# Refining a minibinder against a nattectin-like lectin

The target is the galactose-specific lectin nattectin-like from Epinephelini.

Target sequence: MEEVCEHYPKRSCGRGWEQLDENRCMRIFWAKRNIVGAQKYCGMFGGTLVSLHNSAQMQRVTCLVWRRKFSDSKIWIGTALSDRERQYHNIDGTAVDYTNWYPGLRYSRSKACVESNYKVWGRWHNTDCSEVKHFVCTKALRP

Starting binder: MEELRKEVEKLFKEARKKKNESDIEEFIDEQDYFDEKNGGDLGDDPFSGLTEKQLEKLIKLLKKILKN

Structure prediction before any mutation:
């Protein structure tokens, strides 16, 4: 991770925030929350749980988490199983055009929420939405 | 305790309407610091893990933000 994250240095996005891409800042918070609480918390400042659209974004989020040195590195991301469909959606409404599932994904309505850093840095796993974990919020980048 | 949480929520909603994101970042940082200090696992209430003293400090901070 140290060698990998040298290629993804922290880029400031205002006090307490790092740049995720051209349009978004990201931040990881200390509190562990269930998915509802995490999304509600991000929403307090007009943000949302992170959506990921390419491997560079995934790696920047992964390095953000790695630098914090939490005892539990698993995080909520803003992707979840749709209530009406057997299909994942991004909570922010963007298309799910990138995934990084840990091998052996098993579809389950009781495990509708998605964590990253499952067993391997950056790998996704579906899990129970009531679990508490760290989470990454995004907000719009503003000058 | 519940009254203090309601007061924090009320003042934060007011600050968010009247102030830009940079003005409220001190509040966000302070809350994150208190959550770190407390070390708790939290549910779906943004403020449920805070002590009375921490809630009072956040209220004072929000009032200062709104005054400016």
């Amino acid at each position: 991770m140290e060698e990998v994250c040298e290629h993804y240095p922290k880029r400031s996005c205002g006090r307490g925030w790092e740049q995720l891409d051209e349009n978004r800042c990201m931040r990881i918070f200390w509190a562990k929350r269930n998915i509802v609480g995490a999304q509600k918390y991000c929403g307090m400042f007009g943000g949302t749980l992170v959506s990921l659209h390419n491997s560079a974004q995934m790696q920047r989020v992964t390095c953000l988490v790695w630098r914090r040195k939490f005892s539990d590195s698993k995080i909520w991301i803003g992707t979840a199983l749709s209530d009406r469909e057997r299909q994942y959606h991004n909570i922010d409404g963007t298309a799910v055009d990138y995934t990084n599932w840990y091998p052996g994904l098993r579809y389950s309505r009781s495990k509708a929420c998605v964590e990253s850093n499952y067993k391997v840095w950056g790998r996704w796993h579906n899990t129970d939405c009531s679990e508490v974990k760290h989470f990454v919020c995004t907000k719009a980048l503003r000058p | 305790m519940e009254e203090l949480r309601k007061e924090v929520e009320k003042l934060f909603k007011e600050a968010r309407k009247k102030k830009n994101e940079s003005d409220i970042e001190e509040f966000i940082d302070e809350q994150d610091y208190f959550d770190e200090k407390n070390g708790g696992d939290l549910g779906d209430d943004p403020f449920s893990g805070l002590t009375e003293k921490q809630l009072e400090k956040l209220i004072k901070l929000l009032k200062k933000i709104l005054k400016n």

All structures and binding effects here are computed, not measured.

## Round 1: D41->E

With the binder substitution D41->E, the predicted interaction is essentially undisturbed. In the binder's loop, D41 rests against target K32 and V132, while the longer glutamate keeps only V132. The charge is the same, and the lost contact seems to matter little. The starting design remains the running best.

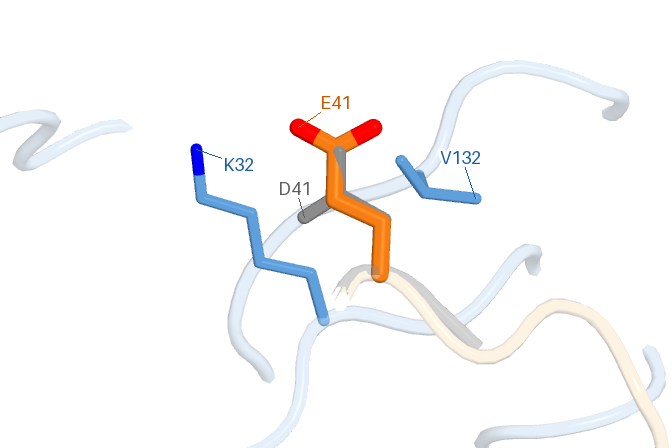
D41->E beside target K32 and V132, with the old side chain in gray, the new one in orange and target residues in blue. Throughout, dashed lines are the polar contacts of just the one model drawn; only those that persist from model to model count as bonds in the text.

## Round 2: D32->E, E36->D, D41->P, P46->Q

This variant's predicted grip on the target is far looser than before, and no reliable pose emerges. In the running best, D32 on the binder's second helix forms a salt bridge with target R27, lies against F29 and hydrogen bonds to the W30 backbone. Binder E36 touches target W30, and P46 in the loop meets target R33, K40 and M44.

Swapping aspartate and glutamate preserves charge but changes reach, and moving prolines changes the shapes a loop can adopt. Either could be responsible, and all four substitutions are dropped.

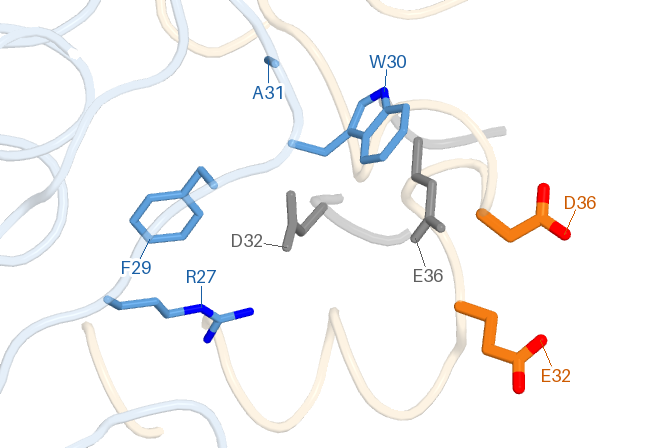
D32->E and E36->D, laid onto the earlier pose, near target R27, F29, W30 and A31.

## Round 3: E26->Y, I28->N, Q31->H, L42->F

Against the running best, this set likely loses on binding. Before the change, binder E26 touches target R15, I28 nestles against target F29 and F45, and Q31 leans on target Y41. Binder L42 lies along target A31 to R33.

The variant cannot be placed with confidence. Putting polar asparagine against aromatic rings is a plausible cost, though I28->N is never tested alone. The set is discarded.

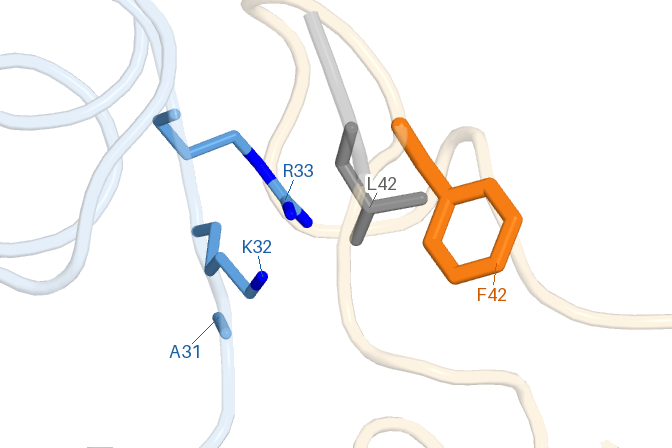
L42->F beside target A31, K32 and R33.

## Round 4: E25->V, D35->Y, D45->W

With these three substitutions, the binder is expected to hold the target much less strongly, and its position becomes uncertain. Binder E25 and D35 originally form salt bridges with target K139 and R33, respectively, and D45 makes a backbone hydrogen bond to R33.

Removing three acids from a binder that faces so many basic residues may weaken the attraction, and the new aromatic rings may be hard to accommodate. The running best stands.

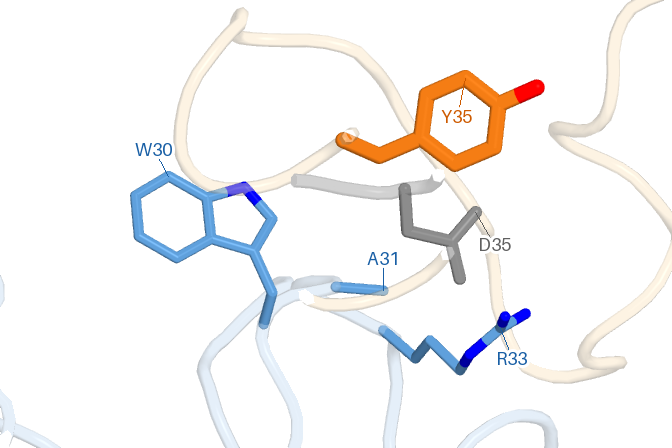
D35->Y, laid onto the earlier pose, near target W30, A31 and R33.

## Round 5: R16->E, D32->S, L42->K

Due to these substitutions, the modelled interaction is severely undermined, leaving no dependable pose. R16, on the binder's first helix, normally lies over target M44 and F45 and hydrogen bonds to the M44 backbone, a bond glutamate is ill-equipped to donate.

Serine at binder position 32 cannot form the salt bridge with target R27, and lysine at 42 brings positive charge toward target K32 and R33. Each is a possible liability, and none is kept.

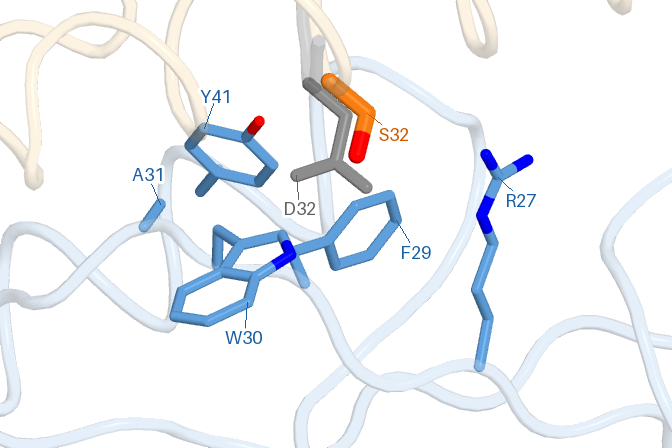
D32->S with target R27, F29, W30, A31 and Y41.

## Round 6: E36->K, G39->P, D41->S, G43->N

The predicted grip of this variant is tighter than before. Binder G39 only grazed target W30, but P39 makes backbone hydrogen bonds with target K32 and R33. S41 also pairs with the K32 backbone and rests on R33. Binder K36 keeps the contact with target W30, while N43, like the glycine before it, hardly engages.

Nearby, binder D35 trades its salt bridge with target R33 for a hydrogen bond to Y41. Binder D44 gains a hydrogen bond to target N34, P46 reaches target Y41, and L42 gives up its contacts with target A31 and K32. The loop appears to have resettled, perhaps stiffened by proline, although the gain belongs to the group. This becomes the running best.

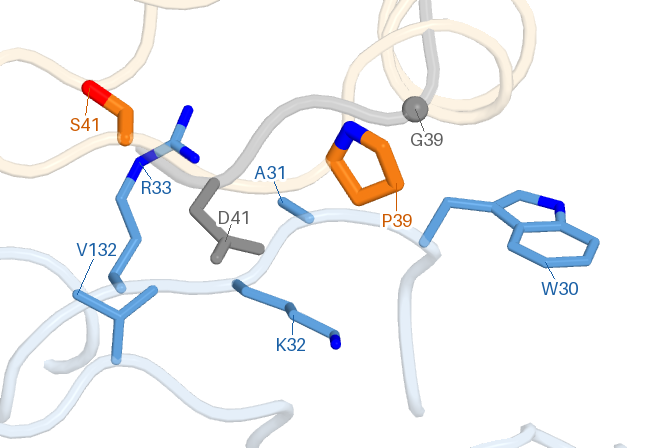
D41->S and G39->P alongside target W30, A31, K32, R33 and V132.

## Round 7: R16->P, E21->D, P39->K, P46->I

Against the new running best, this combination likely loses heavily on binding. It replaces both P39 and P46, which hold the binder's loop against target R33, with P46 also covering target K40, Y41 and M44. It also shortens binder E21, now paired with target K139, and puts a proline into the first helix in place of R16.

No convincing pose results. A distorted helix or a slacker loop could each explain that, and the variant is set aside.

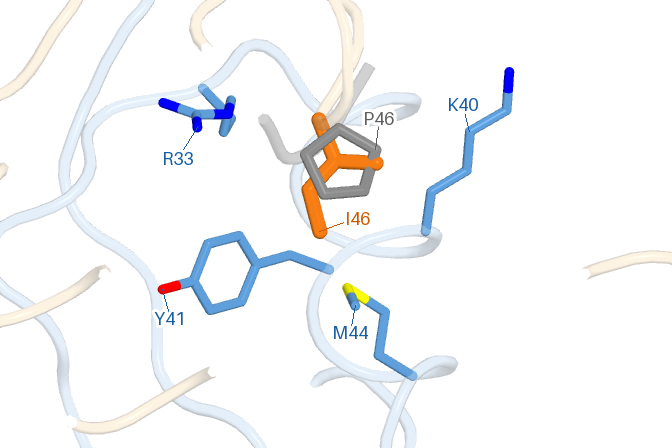
P46->I beside target R33, K40, Y41 and M44.

## Round 8: P39->V

If the binder is edited by P39->V, it is predicted to bind less strongly. The backbone hydrogen bonds from this position to target K32 and R33 disappear, and valine finds no lasting contact. Binder D44 also switches from target N34 to a salt bridge with K40.

Valine is nonpolar and close to proline in size, so the useful feature is probably the way proline's ring restrains the backbone. P39 stays.

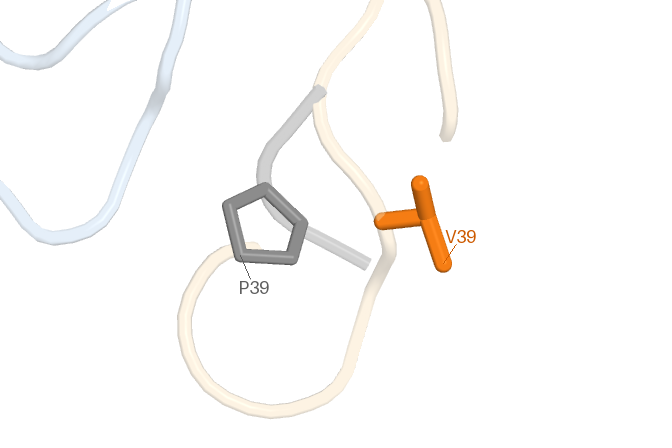
P39->V, with the old binder laid onto the new pose and no target residue close enough to draw.

## Round 9: P39->E

Due to P39->E, the predicted interaction is undermined. Glutamate might seem a good partner for target K32 and R33, yet it makes no stable contact and loses proline's backbone bonds. Binder D35 picks up target W30, but binder I28, S41 and D44 lose contacts with target F29, R33 and N34, respectively.

With nonpolar and acidic replacements both falling short, backbone shape looks like the deciding factor. Proline is retained.

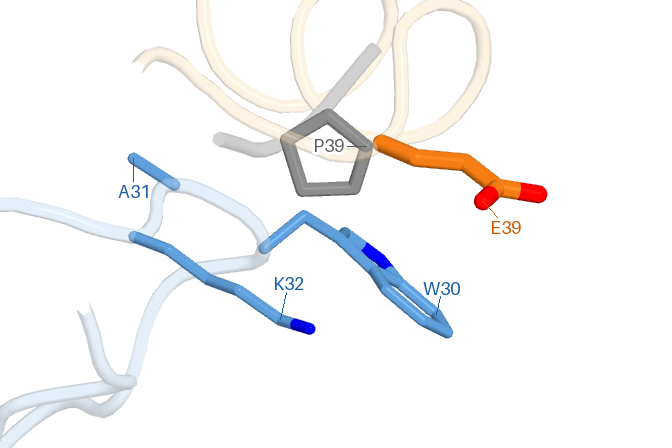
P39->E near target W30, A31 and K32.

## Round 10: R16->I, D29->K, K36->I

This variant's computed grip is much looser than before, with no trustworthy pose. Binder D29 ordinarily forms salt bridges with target R15 and R27, so lysine there would likely turn attraction into repulsion.

Isoleucine at binder position 16 also cannot reproduce arginine's hydrogen bonds to the backbone of target G43 and M44, and K36->I alters the side chain touching target W30. Their separate effects are unknown, and all three are dropped.

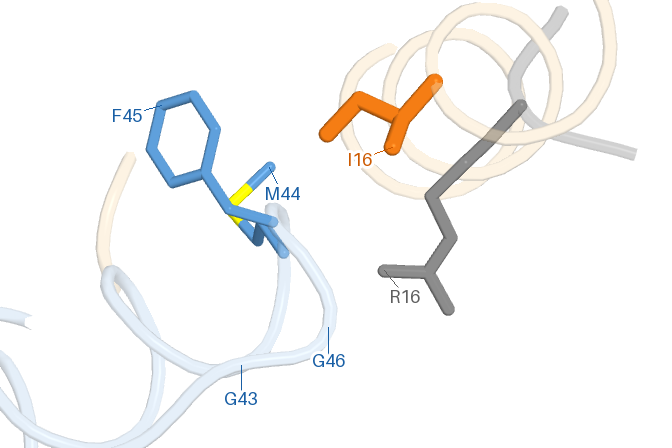
R16->I beside target G43, M44, F45 and G46.

## Round 11: E21->D

Against the running best, E21->D likely ties on binding. The shorter acid on the binder's second helix loses the salt bridge to target K139 and merely brushes R142. Binder D44 again swaps target N34 for K40.

The salt bridge from position 21 seems dispensable, possibly because binder E25 also pairs with K139. The running best keeps E21.

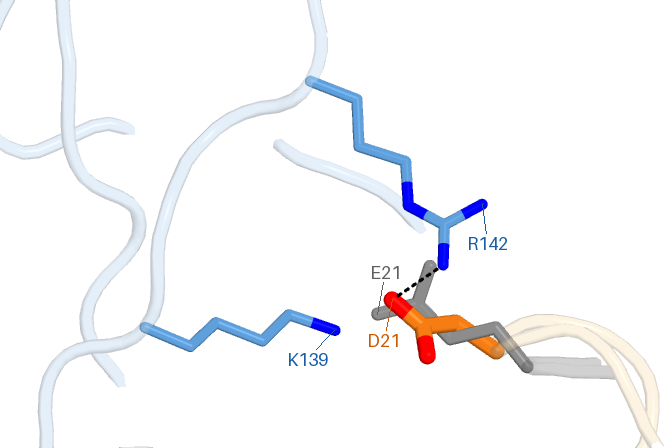
E21->D with target K139 and R142.

## Round 12: E21->P, P39->S, D44->S, P46->S

Edited this way, the binder is expected to bind far less strongly, and it has no well-defined placement. Three serines enter the loop, replacing P39, P46 and D44, the last of which hydrogen bonds to target N34 and touches V36 and K40. Proline removes the acid at binder position 21.

Losing P39 is already unfavorable in single substitutions, and the small serines probably leave the loop more mobile, with less surface to bury. Nothing is carried forward.

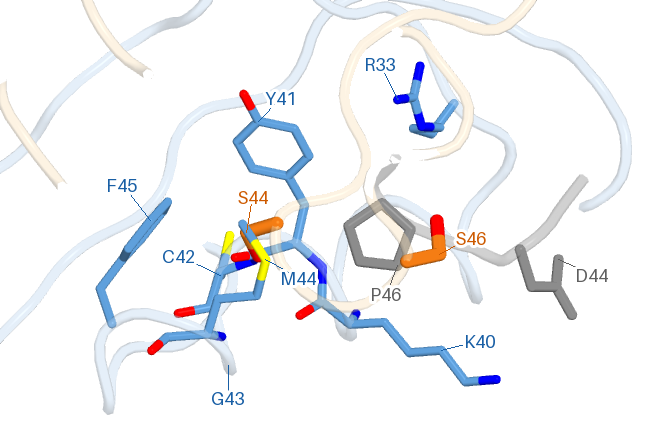
D44->S and P46->S, laid onto the earlier pose, near target R33, K40, Y41 and M44.

## Round 13: D29->S, S41->F, N43->Q

Due to these substitutions, the modelled interaction is weakened. Binder S29 only skims target R15 and R27, where aspartate formed salt bridges, and F41 loses serine's backbone pairing with target K32. Binder E25 and D32 also lose their salt bridges to target K139 and R27, and I28 leaves target F29.

In return, binder Q43 rests on target R33 and pairs with the N34 backbone, while D35 regains its salt bridge to R33. These gains apparently cannot cover the losses, and the running best is unchanged.

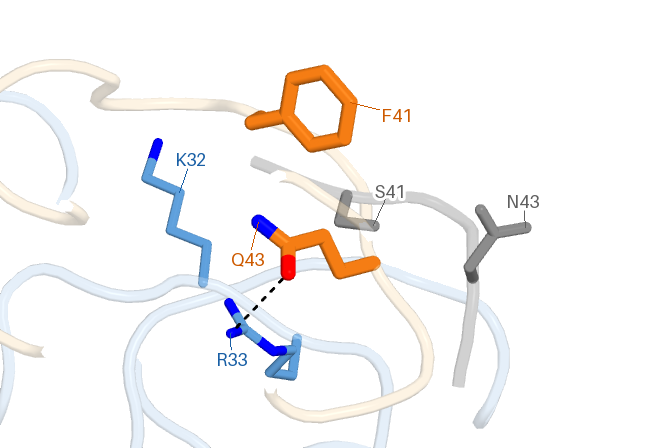
S41->F and N43->Q near target K32 and R33, with the old binder laid onto the new pose.

## Round 14: R16->E, D32->S, L42->Y, D45->Y

The predicted grip here is far looser than before, and the pose is unresolved. Binder L42 and D45 contribute little direct contact in the running best, whereas R16 engages target M44 and D32 engages target R27, F29 and W30.

R16->E and D32->S also appear in round 5, with a similar result. That casts suspicion on the pair without separating them or clearing the tyrosines. The variant is discarded.

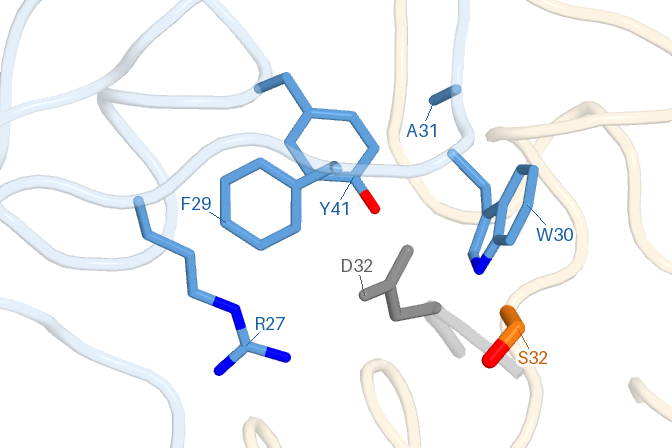
D32->S, laid onto the earlier pose, with target R27, F29, W30, A31 and Y41.

## Round 15: E25->Q, E26->N, D32->E, P46->H

Against the running best, this set likely loses by a wide margin and yields no reliable pose. Binder E25 currently hydrogen bonds to target W17 and forms salt bridges with R27 and K139, which neutral glutamine cannot do. Binder E26 makes only glancing contact with target R15.

As in round 2, binder D32 is lengthened and P46 is replaced, so one or both may need a precise fit. These substitutions are dropped too.

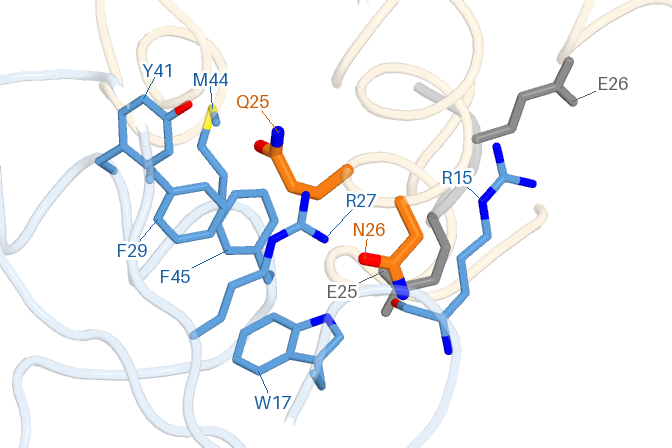
E25->Q and E26->N, laid onto the earlier pose, with target residues including R15, W17, R27 and F29.

## Round 16: D44->V

If the binder is edited by D44->V, it is predicted to bind much more strongly. Valine gives up the hydrogen bond to target N34 but sits against V36, G37 and K40 on a target helix. Elsewhere, binder R16 gains contact with target F45 and E25 with target R15, while Q31 leaves target Y41.

Target V36, G37 and the hydrocarbon stem of K40 offer a largely nonpolar surface. Valine can probably cover it without the cost of stripping water from a charged group. This variant becomes the running best.

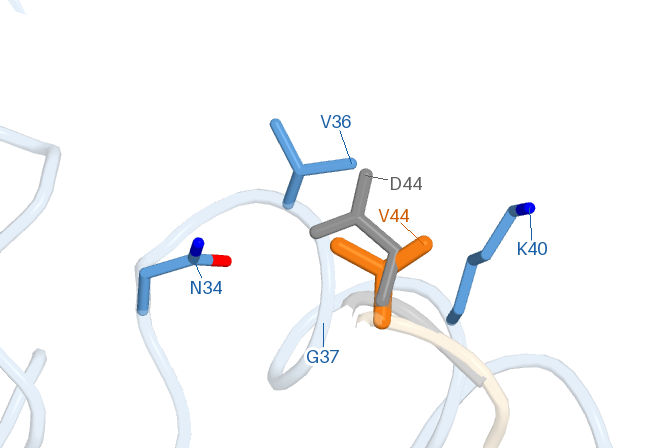
D44->V with target N34, V36, G37 and K40.

## Round 17: K13->Q, E26->I, N68->Q

Due to these substitutions, the predicted interaction is reinforced. On the binder's first helix, K13 had no persistent contact, but Q13 hydrogen bonds to the backbone of target M44. Binder I26 settles against target R15, plausibly along its hydrocarbon stem, where glutamate made little contact.

Binder L42 gains target V132, and E21 loses a salt bridge with target R142. Position 68 has no steady contact either way, so Q13 and I26 are the likelier contributors, though neither is isolated. All three are kept.

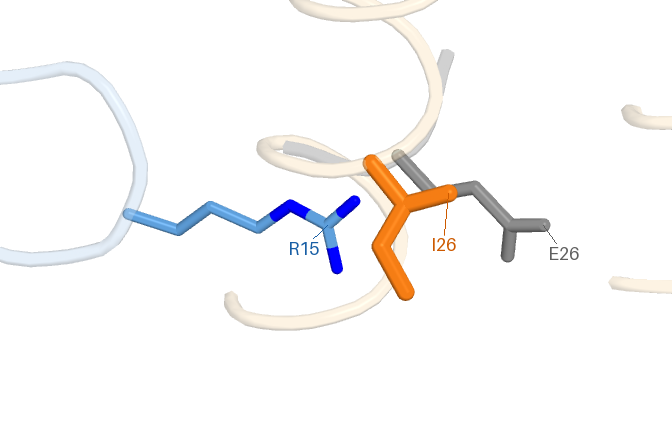
E26->I beside target R15.

## What the target wants from a binder

The round 17 design is the best overall, with a confidently modelled interface and much stronger predicted binding than the start. It carries K13->Q, E26->I, E36->K, G39->P, D41->S, G43->N, D44->V and N68->Q.

Final binder: MEELRKEVEKLFQEARKKKNESDIEIFIDEQDYFDKKNPGSLNVDPFSGLTEKQLEKLIKLLKKILKQ

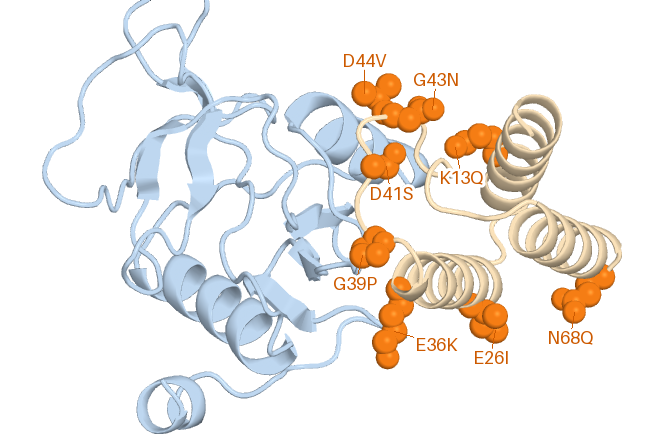
The final complex, with the target in pale blue, the binder in pale orange and side chains that differ from the start as orange spheres.

The predictions favor acids at binder positions 25, 29 and 32, facing target R15, R27 and K139. Around them, they favor nonpolar contact from binder I26 on target R15, I28 on target F29 and F45, and F12, P46 and F47 on target M44. On the first helix, Q13 supplies a hydrogen bond to the target's M44 backbone and R16 covers F45. Support for these positions comes from contacts and grouped substitutions.

The clearest preferences are in the binder's loop, where single substitutions support proline at 39, bonding to target K32 and R33, and a compact nonpolar valine at 44, against target V36, G37 and K40. A small serine at 41 fits the same arrangement, while binder position 21 tolerates a shorter acid.

The predictions argue against replacing P39 or putting aspartate back at 44. More tentatively, they disfavor removing the central acids, lengthening D32, or replacing R16 or P46.